Q: The target is a protein N-acetyltransferase of the RimJ/RimL family from Marininema, possibly one domain of it, a family that moves acetyl groups onto proteins. Its sequence is: MEDQAIHQESKQQFTIRKLKPTDAAAYREIRLRSLREHPEAFASDVEDSEAYNEDLSRFADQLQERPGQFLLGAIAQDGLLKGIAGLVQYDKKKLMHKGMLWGMYVAPEIRGHGMGRRLVDSVIEEARQIANLEQIYLCVVSDNHVAKGLYERIGFTTFGREPHAMKLGGQYLDEEHMVLFL
The binder is a 66-residue minibinder, which starts as: MRELSEEELEELKEVLKERLGSSWPKALLFILTGGAAMKFSSANAELYFQAGSSYYSWKEEYERRQ

The two are predicted to dock like this:
């Protein structure tokens, strides 16, 4: 009796899956959250994104299944979407060996639990199923040492750095360009 | 991606203006070049993803009307 009480099971589980059009509302919410937390990661400002917020059809369109692009979501046991990462393959014969990882976000409440690693590993696994795709590129702000360290541990290597890639609030941000060969 | 007729191109432009606002000319360039004109950045990868989604949705609707 006493020994059984000591061996408590972990209750935390996450499902990583492709997002679907029925996930549009959850996707909208996590995108808005990511934009507010990391304005440096996006070309659009919050005002432009909020102008589109009330029309879920635009988000649902992004989640339509198509060859060469997808979004993965990390779904908590309670059904809530807590992380996202996307992939898009170049759409030209001479370029289709290349793809880009984008939109990586993990909610603060699940950081430090290996979810970022699991999400990127899942993107890589899905990418291996895409015809002709041989390598994944990504960009990361140079002073995001946590994300860069994660990508390096996974096997991404830096091949370039864009100085002053973004000007935000009177400060310049550099971007690192990284690649993984599948 | 195949060449677009003048009619197809005009329809696609209107879809991109509606869906992507001021980013529509860059999105069109990414679509037409299959990404070749895309400078590496997180913002451009996102725009290319969105452009592809808009193009795919429009193409399906257009072909259904034929």
């Amino acid at each position: 009796m006493e020994d059984q009480a000591i061996h408590q099971e972990s209750k935390q589980q996450f499902t990583i899956r492709k997002l679907k059009p029925t996930d549009a509302a959850a996707y909208r919410e996590i995108r808005l959250r990511s934009l507010r937390e990391h304005p440096e990661a996006f070309a659009s400002d919050v005002e432009d994104s909020e102008a589109y917020n009330e029309d879920l059809s635009r988000f649902a369109d992004q989640l339509q299944e198509r060859p060469g692009q997808f979004l993965l979501g990390a779904i908590a046991q309670d059904g809530l979407l807590k992380g996202i990462a996307g992939l898009v393959q170049y759409d030209k014969k001479k370029l289709m060996h290349k793809g880009m990882l984008w939109g990586m976000y993990v909610a603060p409440e699940i950081r430090g639990h290996g979810m970022g690693r699991r999400l990127v590993d899942s993107v890589i696994e899905e990418a291996r199923q895409i015809a002709n795709l041989e390598q994944i590129y990504l960009c990361v702000v140079s002073d995001n040492h946590v994300a860069k360290g994660l990508y390096e541990r996974i096997g991404f290597t830096t091949f370039g750095r864009e100085p002053h890639a973004m000007k935000l609030g009177g400060q310049y941000l550099d971007e690192e360009h990284m690649v993984l060969f599948l | 991606m195949r060449e677009l007729s003048e009619e197809e191109l005009e329809e696609l432009k209107e879809v991109l203006k509606e869906r992507l606002g001021s980013s529509w000319p860059k999105a069109l360039l990414f679509i037409l070049t299959g990404g070749a004109a895309m400078k590496f950045s997180s913002a451009n990868a996102e725009l290319y993803f969105q452009a592809g989604s808009s193009y795919y949705s429009w193409k399906e609707e257009y072909e259904r009307r034929q």
How does this starting design sit on the target?

A: Mostly through its third helix and the loop before it. On that helix, Phe49 lies against target residues Gln62, Gln69, Phe70, Leu71, Val88 and Trp102. Nearby, Tyr48 reaches the backbone of Asp91, Ala45 rests on Met100 and Trp102, and Glu46 pairs with Arg31. Ser53 hydrogen-bonds to Gln69, and Tyr56 covers Arg66. In the loop, Lys39 forms a salt bridge with Glu162, while Phe40 sits among Met100, Tyr137, Cys139, Phe159 and His177. Helix 1 adds Arg19, which pairs with Asp61. Structures and binding changes alike are computed here, not measured. This design is the first reference.

Q: Take Lys39Arg in the loop together with Ala45Gly on helix 3. Label the double mutant as a predicted gain, loss or neutral with respect to binding.

A: Predicted loss, and a large one, so the reference stands. Lys39 holds a salt bridge with the target's Glu162, and Ala45 offers a small nonpolar surface to Met100 and Trp102. The model finds no reliable placement for the mutant, so its new contacts can't be read. Arginine keeps the positive charge, whereas glycine removes the methyl group and tends to loosen a helix. That makes Ala45Gly a plausible contributor, but the pair doesn't separate the two effects.

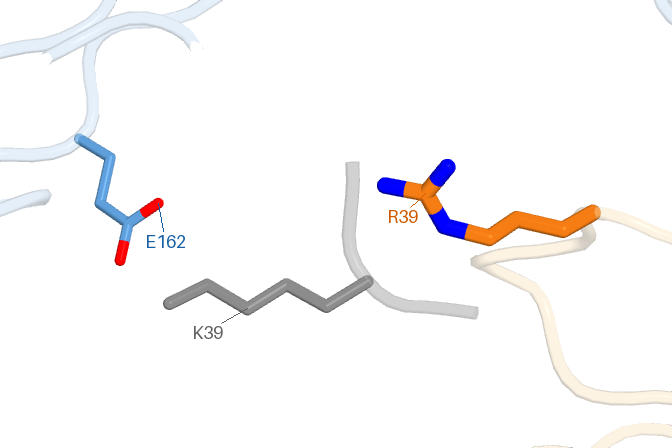
Lys39Arg laid onto the earlier design's pose, with the old side chain gray, the new one orange and target residue Glu162 blue. In every panel, a dashed line is a polar contact in that particular model; some don't hold up in repeat predictions, and the text doesn't count them.

Q: Next, Gly34Pro in the loop and Tyr56Leu near the end of helix 3. Does this pair of substitutions reduce predicted binding to the target?

A: Yes, it is expected to reduce it greatly, and neither change is kept. In the reference, Gly34 and the target's Asp91 hydrogen-bond backbone to backbone, and the Tyr56 ring lies on Arg66. The mutant again has no dependable pose. Proline has no backbone N-H to offer and is far less flexible than glycine, while leucine replaces an aromatic ring with a smaller greasy chain. Either could hurt, and the result can't say which does.

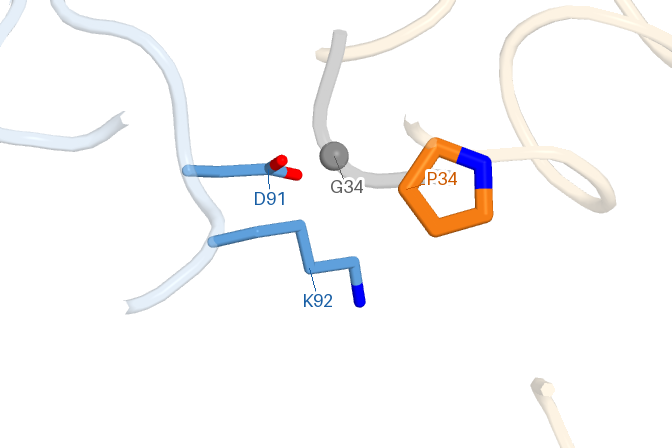
Gly34Pro, with target residues Asp91 and Lys92.

Q: Now two neighbors on helix 3, Ala45Met and Glu46Lys. What happens to predicted binding when the binder carries both?

A: Binding probably deteriorates, by a wide margin, and the reference is unchanged. Ala45 fits against Met100 and Trp102, and Glu46 pairs with the target's Arg31 while also touching Trp102. No trustworthy arrangement emerges for the mutant. A likely reason is charge: lysine at 46 would put a positive group where the negative one faced Arg31. The much bulkier methionine may add to the trouble, and its share remains unknown.

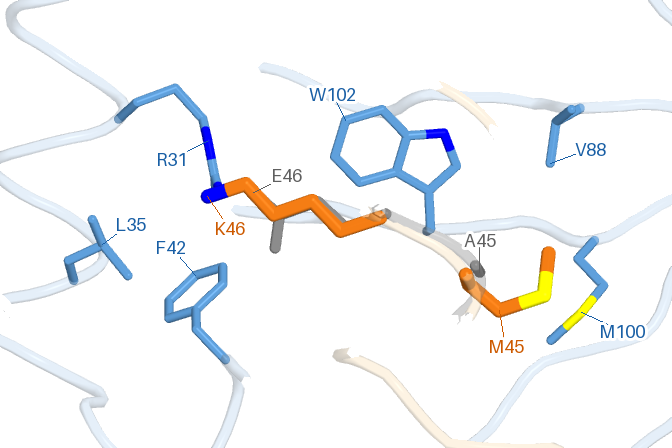
Ala45Met and Glu46Lys laid onto the earlier design's pose, with target residues Arg31, Leu35, Phe42, Val88, Met100 and Trp102.

Q: Consider Thr33Leu at the end of helix 2 with Ser53Arg on helix 3. Tell me whether this mutant is predicted to gain or lose affinity for the target.

A: It is predicted to lose affinity, and heavily, so both substitutions are dropped. Thr33 makes only slight contact with Lys92. Ser53 does more, hydrogen-bonding to the target's Gln69 and resting on Gln62. The mutant's pose is too uncertain to show what replaces those contacts. Arginine is far larger than serine, so crowding at 53 is a reasonable suspicion, though Thr33Leu is not cleared.

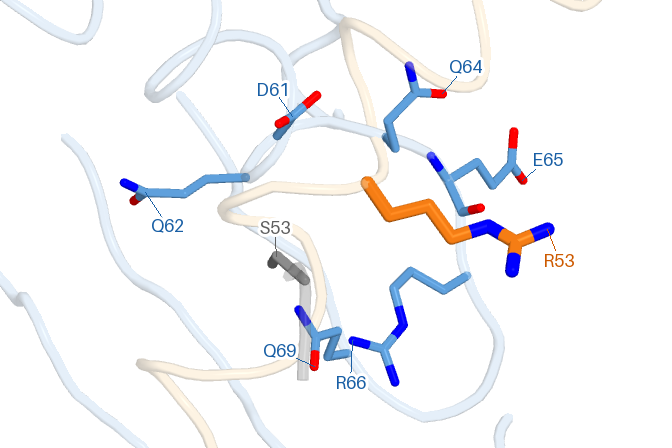
Ser53Arg laid onto the earlier design's pose, with target residues Asp61, Gln62, Gln64, Glu65, Arg66 and Gln69.

Q: Leu20Arg is a single substitution on helix 1. Label it as a predicted gain, loss or neutral with respect to binding.

A: Predicted loss, again a large one, and the reference keeps its leucine. Since this change stands alone, the loss belongs to it. Leu20 only grazes the target's Tyr52, so the lost contact hardly accounts for the size of the drop. The mutant has no settled pose to help. Swapping a nonpolar side chain for a long charged one may disturb the surroundings of helix 1, but that is an inference.

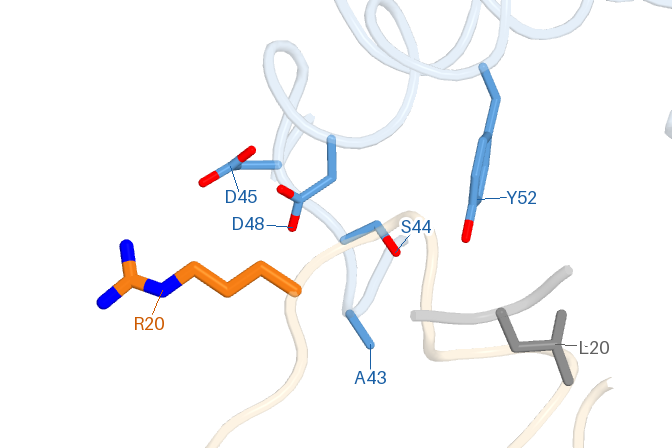
Leu20Arg laid onto the earlier design's pose, with target residues Ala43, Ser44, Asp45, Asp48 and Tyr52.

Q: At the same position, try Leu20Met, joined by Gly52Arg on helix 3. Does this mutant reduce predicted binding?

A: No, it is expected to increase it, and by a large margin. Both substitutions are carried forward in a new reference. Met20 is as marginal as the leucine was, now brushing Asp48. Gly52 has little contact with Gln69, whereas Arg52 forms a salt bridge with the target's Asp91 and hydrogen bonds to Gln69 and the backbone of Pro67. Tyr48 also gains a hydrogen bond to Asp91 itself, though it loses its contact with Tyr90. The new charge pairing at 52 is the obvious candidate for the gain, but the two changes arrive together and share it.

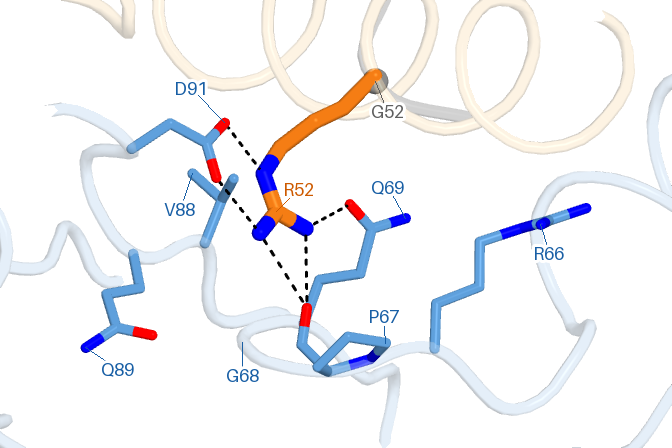
Gly52Arg, with target residues Arg66, Pro67, Gly68, Gln69, Val88, Gln89 and Asp91.

Q: On that new reference, put Ala45Pro and Ser53Asn, both on helix 3. What happens to predicted binding?

A: Binding probably deteriorates, plainly, and neither substitution is adopted. Yet the contacts look well preserved. Pro45 still touches Met100 and Trp102. Asn53 keeps the hydrogen bond to Gln69 and adds one to the backbone of Gln62, though it gives up Ser53's contact with Asp61. The listed contacts don't explain the loss. Proline generally fits poorly within a helix, which makes Ala45Pro a suspect rather than a proven cause.

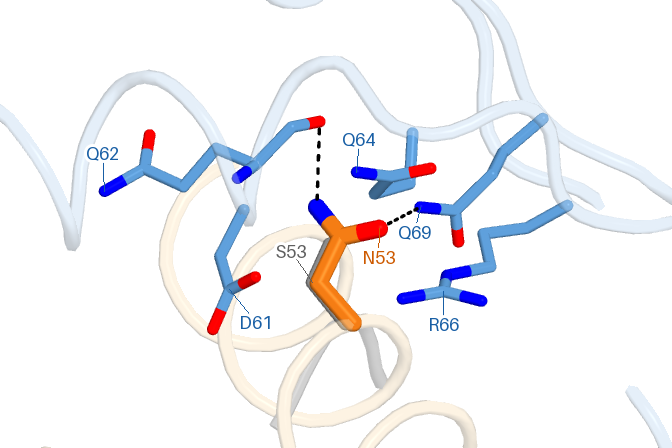
Ser53Asn, with target residues Asp61, Gln62, Gln64, Arg66 and Gln69.

Q: Phe40Pro in the loop comes with Gln50Lys on helix 3. Tell me whether this mutant is predicted to gain or lose affinity.

A: It is predicted to gain affinity, by a plain margin, and both substitutions join the reference. Phe40 touches five target residues: Met100, Tyr137, Cys139, Phe159 and His177. Pro40 keeps only Met100. Lys50 stays against Gln62, as Gln50 did, while Ser53 loses its contact there. Fewer contacts alongside a better prediction is a mismatch that the interface leaves unexplained. Proline's rigidity may suit the loop, but the pair doesn't isolate that effect.

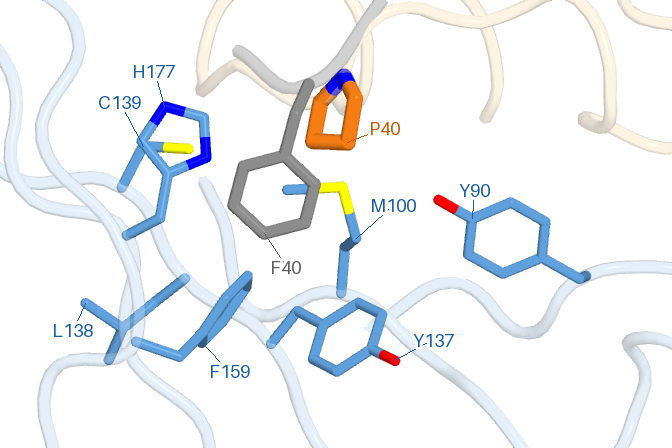
Phe40Pro, with target residues Tyr90, Met100, Tyr137, Leu138, Cys139, Phe159 and His177.

Q: Starting from Pro40, test Pro40Val with Glu60Gln, the latter far along helix 3. Label the mutant as a predicted gain, loss or neutral.

A: Predicted loss, of plain size, so Pro40 and Glu60 stay. Val40 holds on to Met100 and even recovers contact with Tyr137. Glu60, by contrast, has a salt bridge with the target's Arg66, and Gln60 makes no lasting contact. Glutamine is neutral, so losing that charge pairing may well be costly. Still, the substitutions are tested together, and valine could contribute too.

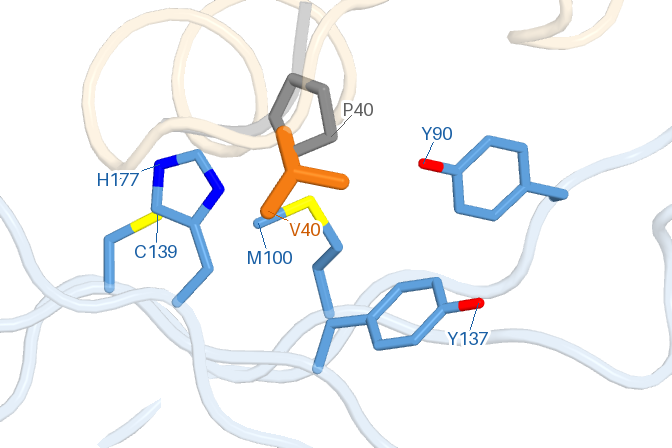
Pro40Val, with target residues Tyr90, Met100, Tyr137, Cys139 and His177.

Q: Two adjacent aromatics on helix 3 change next: Tyr48Lys and Phe49Ala. Does this reduce predicted binding to the target?

A: Yes, it is expected to reduce it greatly, and the reference is untouched. Tyr48 lies on Val88 and hydrogen-bonds to Asp91, both side chain and backbone. Phe49 covers a broad patch formed by Gln62, Gln69, Phe70, Leu71, Leu87, Val88 and Trp102. The mutant yields no reliable pose. Both aromatic rings disappear at once, and alanine is too small to fill phenylalanine's place, which probably explains much of the loss without dividing it between the two positions.

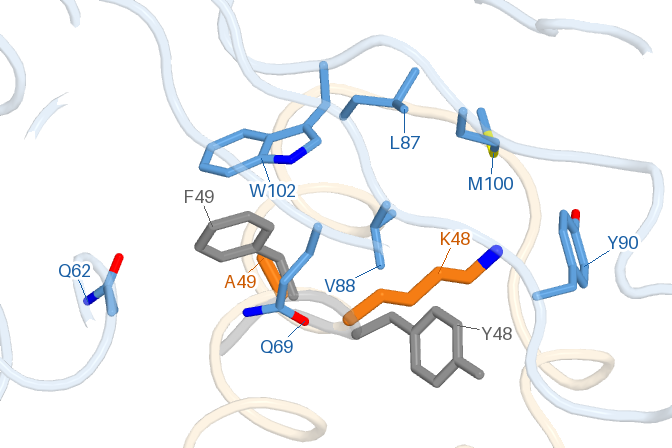
Tyr48Lys and Phe49Ala laid onto the earlier design's pose, with target residues Gln62, Gln69, Leu87, Val88, Tyr90, Met100 and Trp102.

Q: What happens to predicted binding when the binder carries Met1Lys, at the very start of the chain, and Lys39Tyr in the loop?

A: Binding probably stays level, and the reference remains as it is. Met1 has only a fleeting contact with Asp91, and Lys1 has none that lasts. At 39, the salt bridge with the target's Glu162 goes, but Tyr39 hydrogen-bonds to the same residue and also lies against His177. A polar aromatic may therefore make up for the missing charge, provided Met1Lys isn't masking a change.

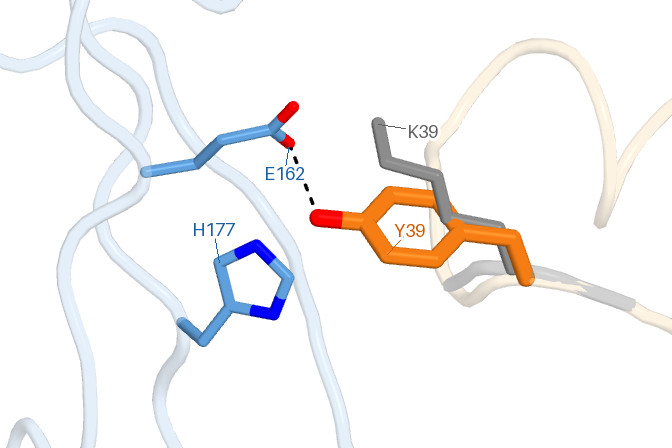
Lys39Tyr, with target residues Glu162 and His177.

Q: Arg52Asn alters one of the substitutions already carried forward on helix 3. Tell me whether it is predicted to gain or lose affinity.

A: Neither; predicted affinity is about unchanged, and Arg52 is retained. Asn52 keeps the hydrogen bond to Gln69 but loses the salt bridge with Asp91 and the bond to the backbone of Pro67. Tyr48 also loses its hydrogen bond to the Asp91 side chain. Elsewhere, the binder's Arg2 now pairs with Asp91, which may compensate. So arginine's full set of contacts doesn't appear essential here.

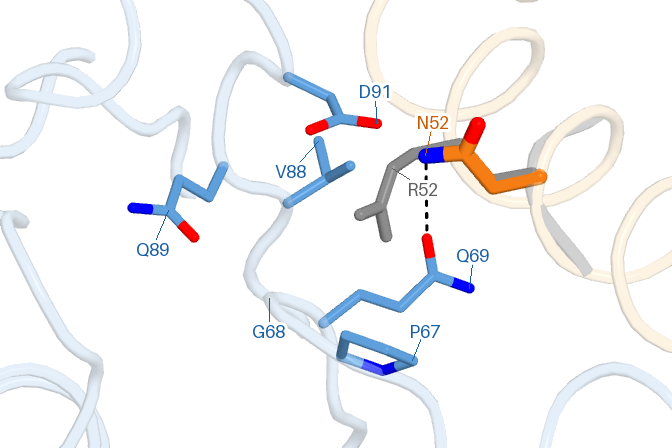
Arg52Asn, with target residues Pro67, Gly68, Gln69, Val88, Gln89 and Asp91.

Q: Return to the two aromatics with milder changes, Tyr48Phe and Phe49Leu. Label this mutant as a predicted gain, loss or neutral.

A: Predicted loss, and a large one; neither change is kept. Phe48 still rests on Val88, but without tyrosine's hydroxyl it makes no hydrogen bond to Asp91. Leu49 keeps Gln62, Gln69 and Trp102 while losing Phe70, Leu71, Leu87 and Val88. The missing polar group and the smaller nonpolar surface both plausibly matter, and their shares can't be separated.

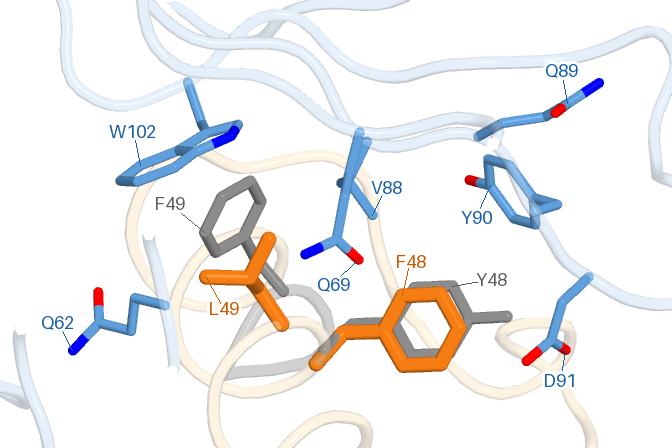
Tyr48Phe and Phe49Leu, with target residues Gln62, Gln69, Val88, Gln89, Tyr90, Asp91 and Trp102.

Q: Does Phe49Tyr, combined with Ser22Arg in the loop after helix 1, reduce predicted binding?

A: No, binding is expected to hold, and the reference doesn't change. Tyr49 keeps nearly all of phenylalanine's contacts, missing only Leu87, and adds a hydrogen bond to the backbone of Gln62. Ser22 loses its hydrogen bond to Asp48, and Arg22 finds no stable partner. Retaining an aromatic ring at 49 seems to be enough, although an opposing effect from position 22 can't be excluded.

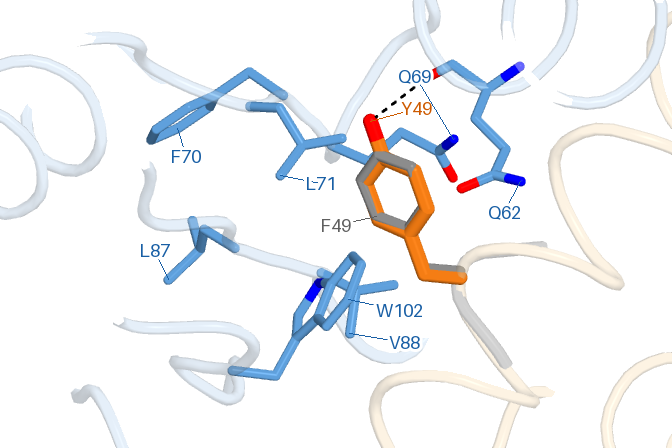
Phe49Tyr, with target residues Gln62, Gln69, Phe70, Leu71, Leu87, Val88 and Trp102.

Q: What happens to predicted binding when Tyr48Arg is the only substitution?

A: Binding probably deteriorates, and severely, so Tyr48 stays. This loss can be assigned to position 48. Arg48 touches Val88 and Tyr90 and hydrogen-bonds to the backbone of Val88, but both of tyrosine's hydrogen bonds to Asp91 are gone. Those new contacts evidently don't compensate in the prediction. The likely reading is that this spot needs tyrosine's combination of ring and hydroxyl.

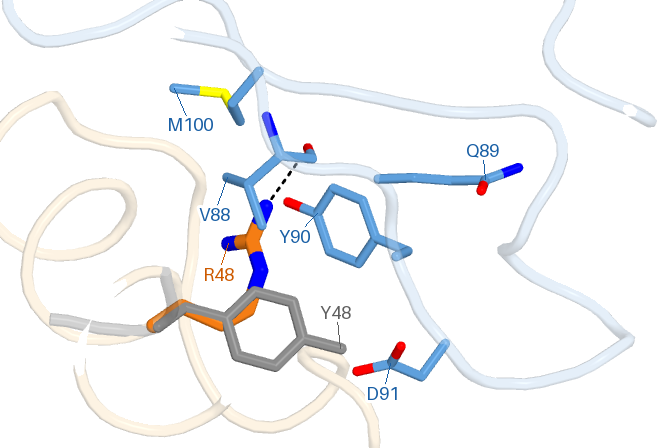
Tyr48Arg, with target residues Val88, Gln89, Tyr90, Asp91 and Met100.

Q: Tyr56Phe removes a single hydroxyl near the end of helix 3. Tell me whether this mutant is predicted to gain or lose affinity.

A: It is predicted to gain affinity, plainly, and Phe56 enters the reference. The credit is its own, since nothing else changes. Both side chains lie on the target's Arg66 and Pro67, so the contact list shows no difference. Tyrosine's hydroxyl has no listed partner here, and a less polar ring may simply suit the spot better.

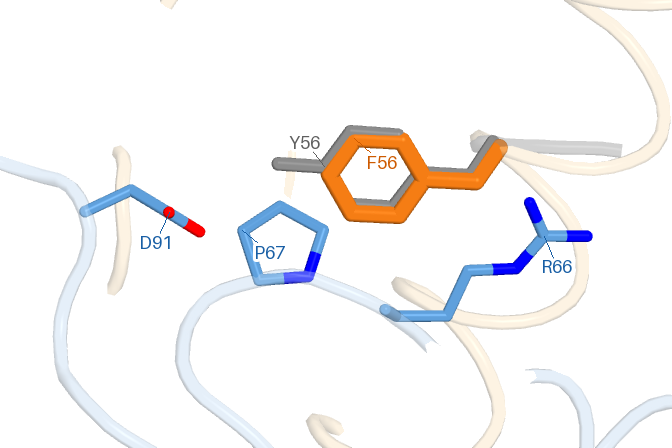
Tyr56Phe, with target residues Arg66, Pro67 and Asp91.

Q: Which design is the overall best, and how does it compare with the start?

A: The best is the reference that now carries Leu20Met, Phe40Pro, Gln50Lys, Gly52Arg and Tyr56Phe. It is predicted to bind far better than the starting design, with a confidently modelled interface. Its sequence is: MRELSEEELEELKEVLKERMGSSWPKALLFILTGGAAMKPSSANAELYFKARSSYFSWKEEYERRQ

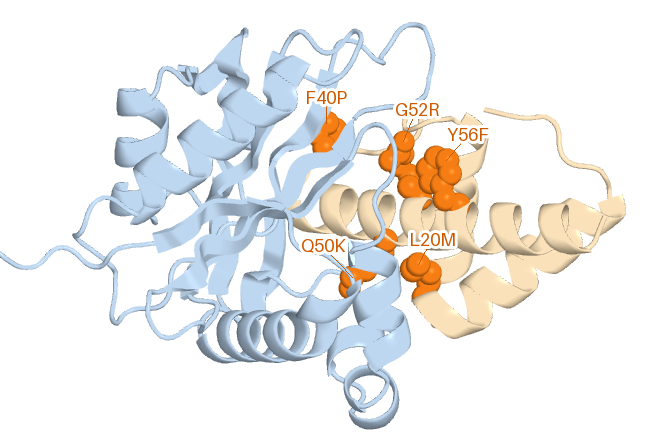
The whole final complex, with the target pale blue, the binder pale orange and the side chains that differ from the start shown as orange spheres.

Q: What, then, does this target want from a binder?

A: The predictions favor a helix that lays aromatic side chains across the target's surface, with polar groups around them. Position 48 is the clearest case: keep tyrosine, which reaches Asp91 while covering Val88. Position 49 favors a full aromatic ring, phenylalanine or tyrosine, over Gln62, Gln69, Phe70, Leu71, Val88 and Trp102; the smaller replacements fail only in company with changes at 48. Position 56 favors phenylalanine against Arg66 and Pro67.

Charge should complement the target. A negative side chain suits 46, facing Arg31, and 60, facing Arg66, though both lessons come from paired changes. Position 39 can apparently use lysine or tyrosine to meet Glu162. At 52, arginine or asparagine serves about equally well, with Gln69 as the shared partner.

Small residues look safest at 45 and 53, and glycine at 34, again with the doubt that paired changes leave. Proline at 40 is favored, for reasons the contacts don't show. What to avoid most clearly is arginine at 20 or 48, since each is predicted to be very damaging on its own.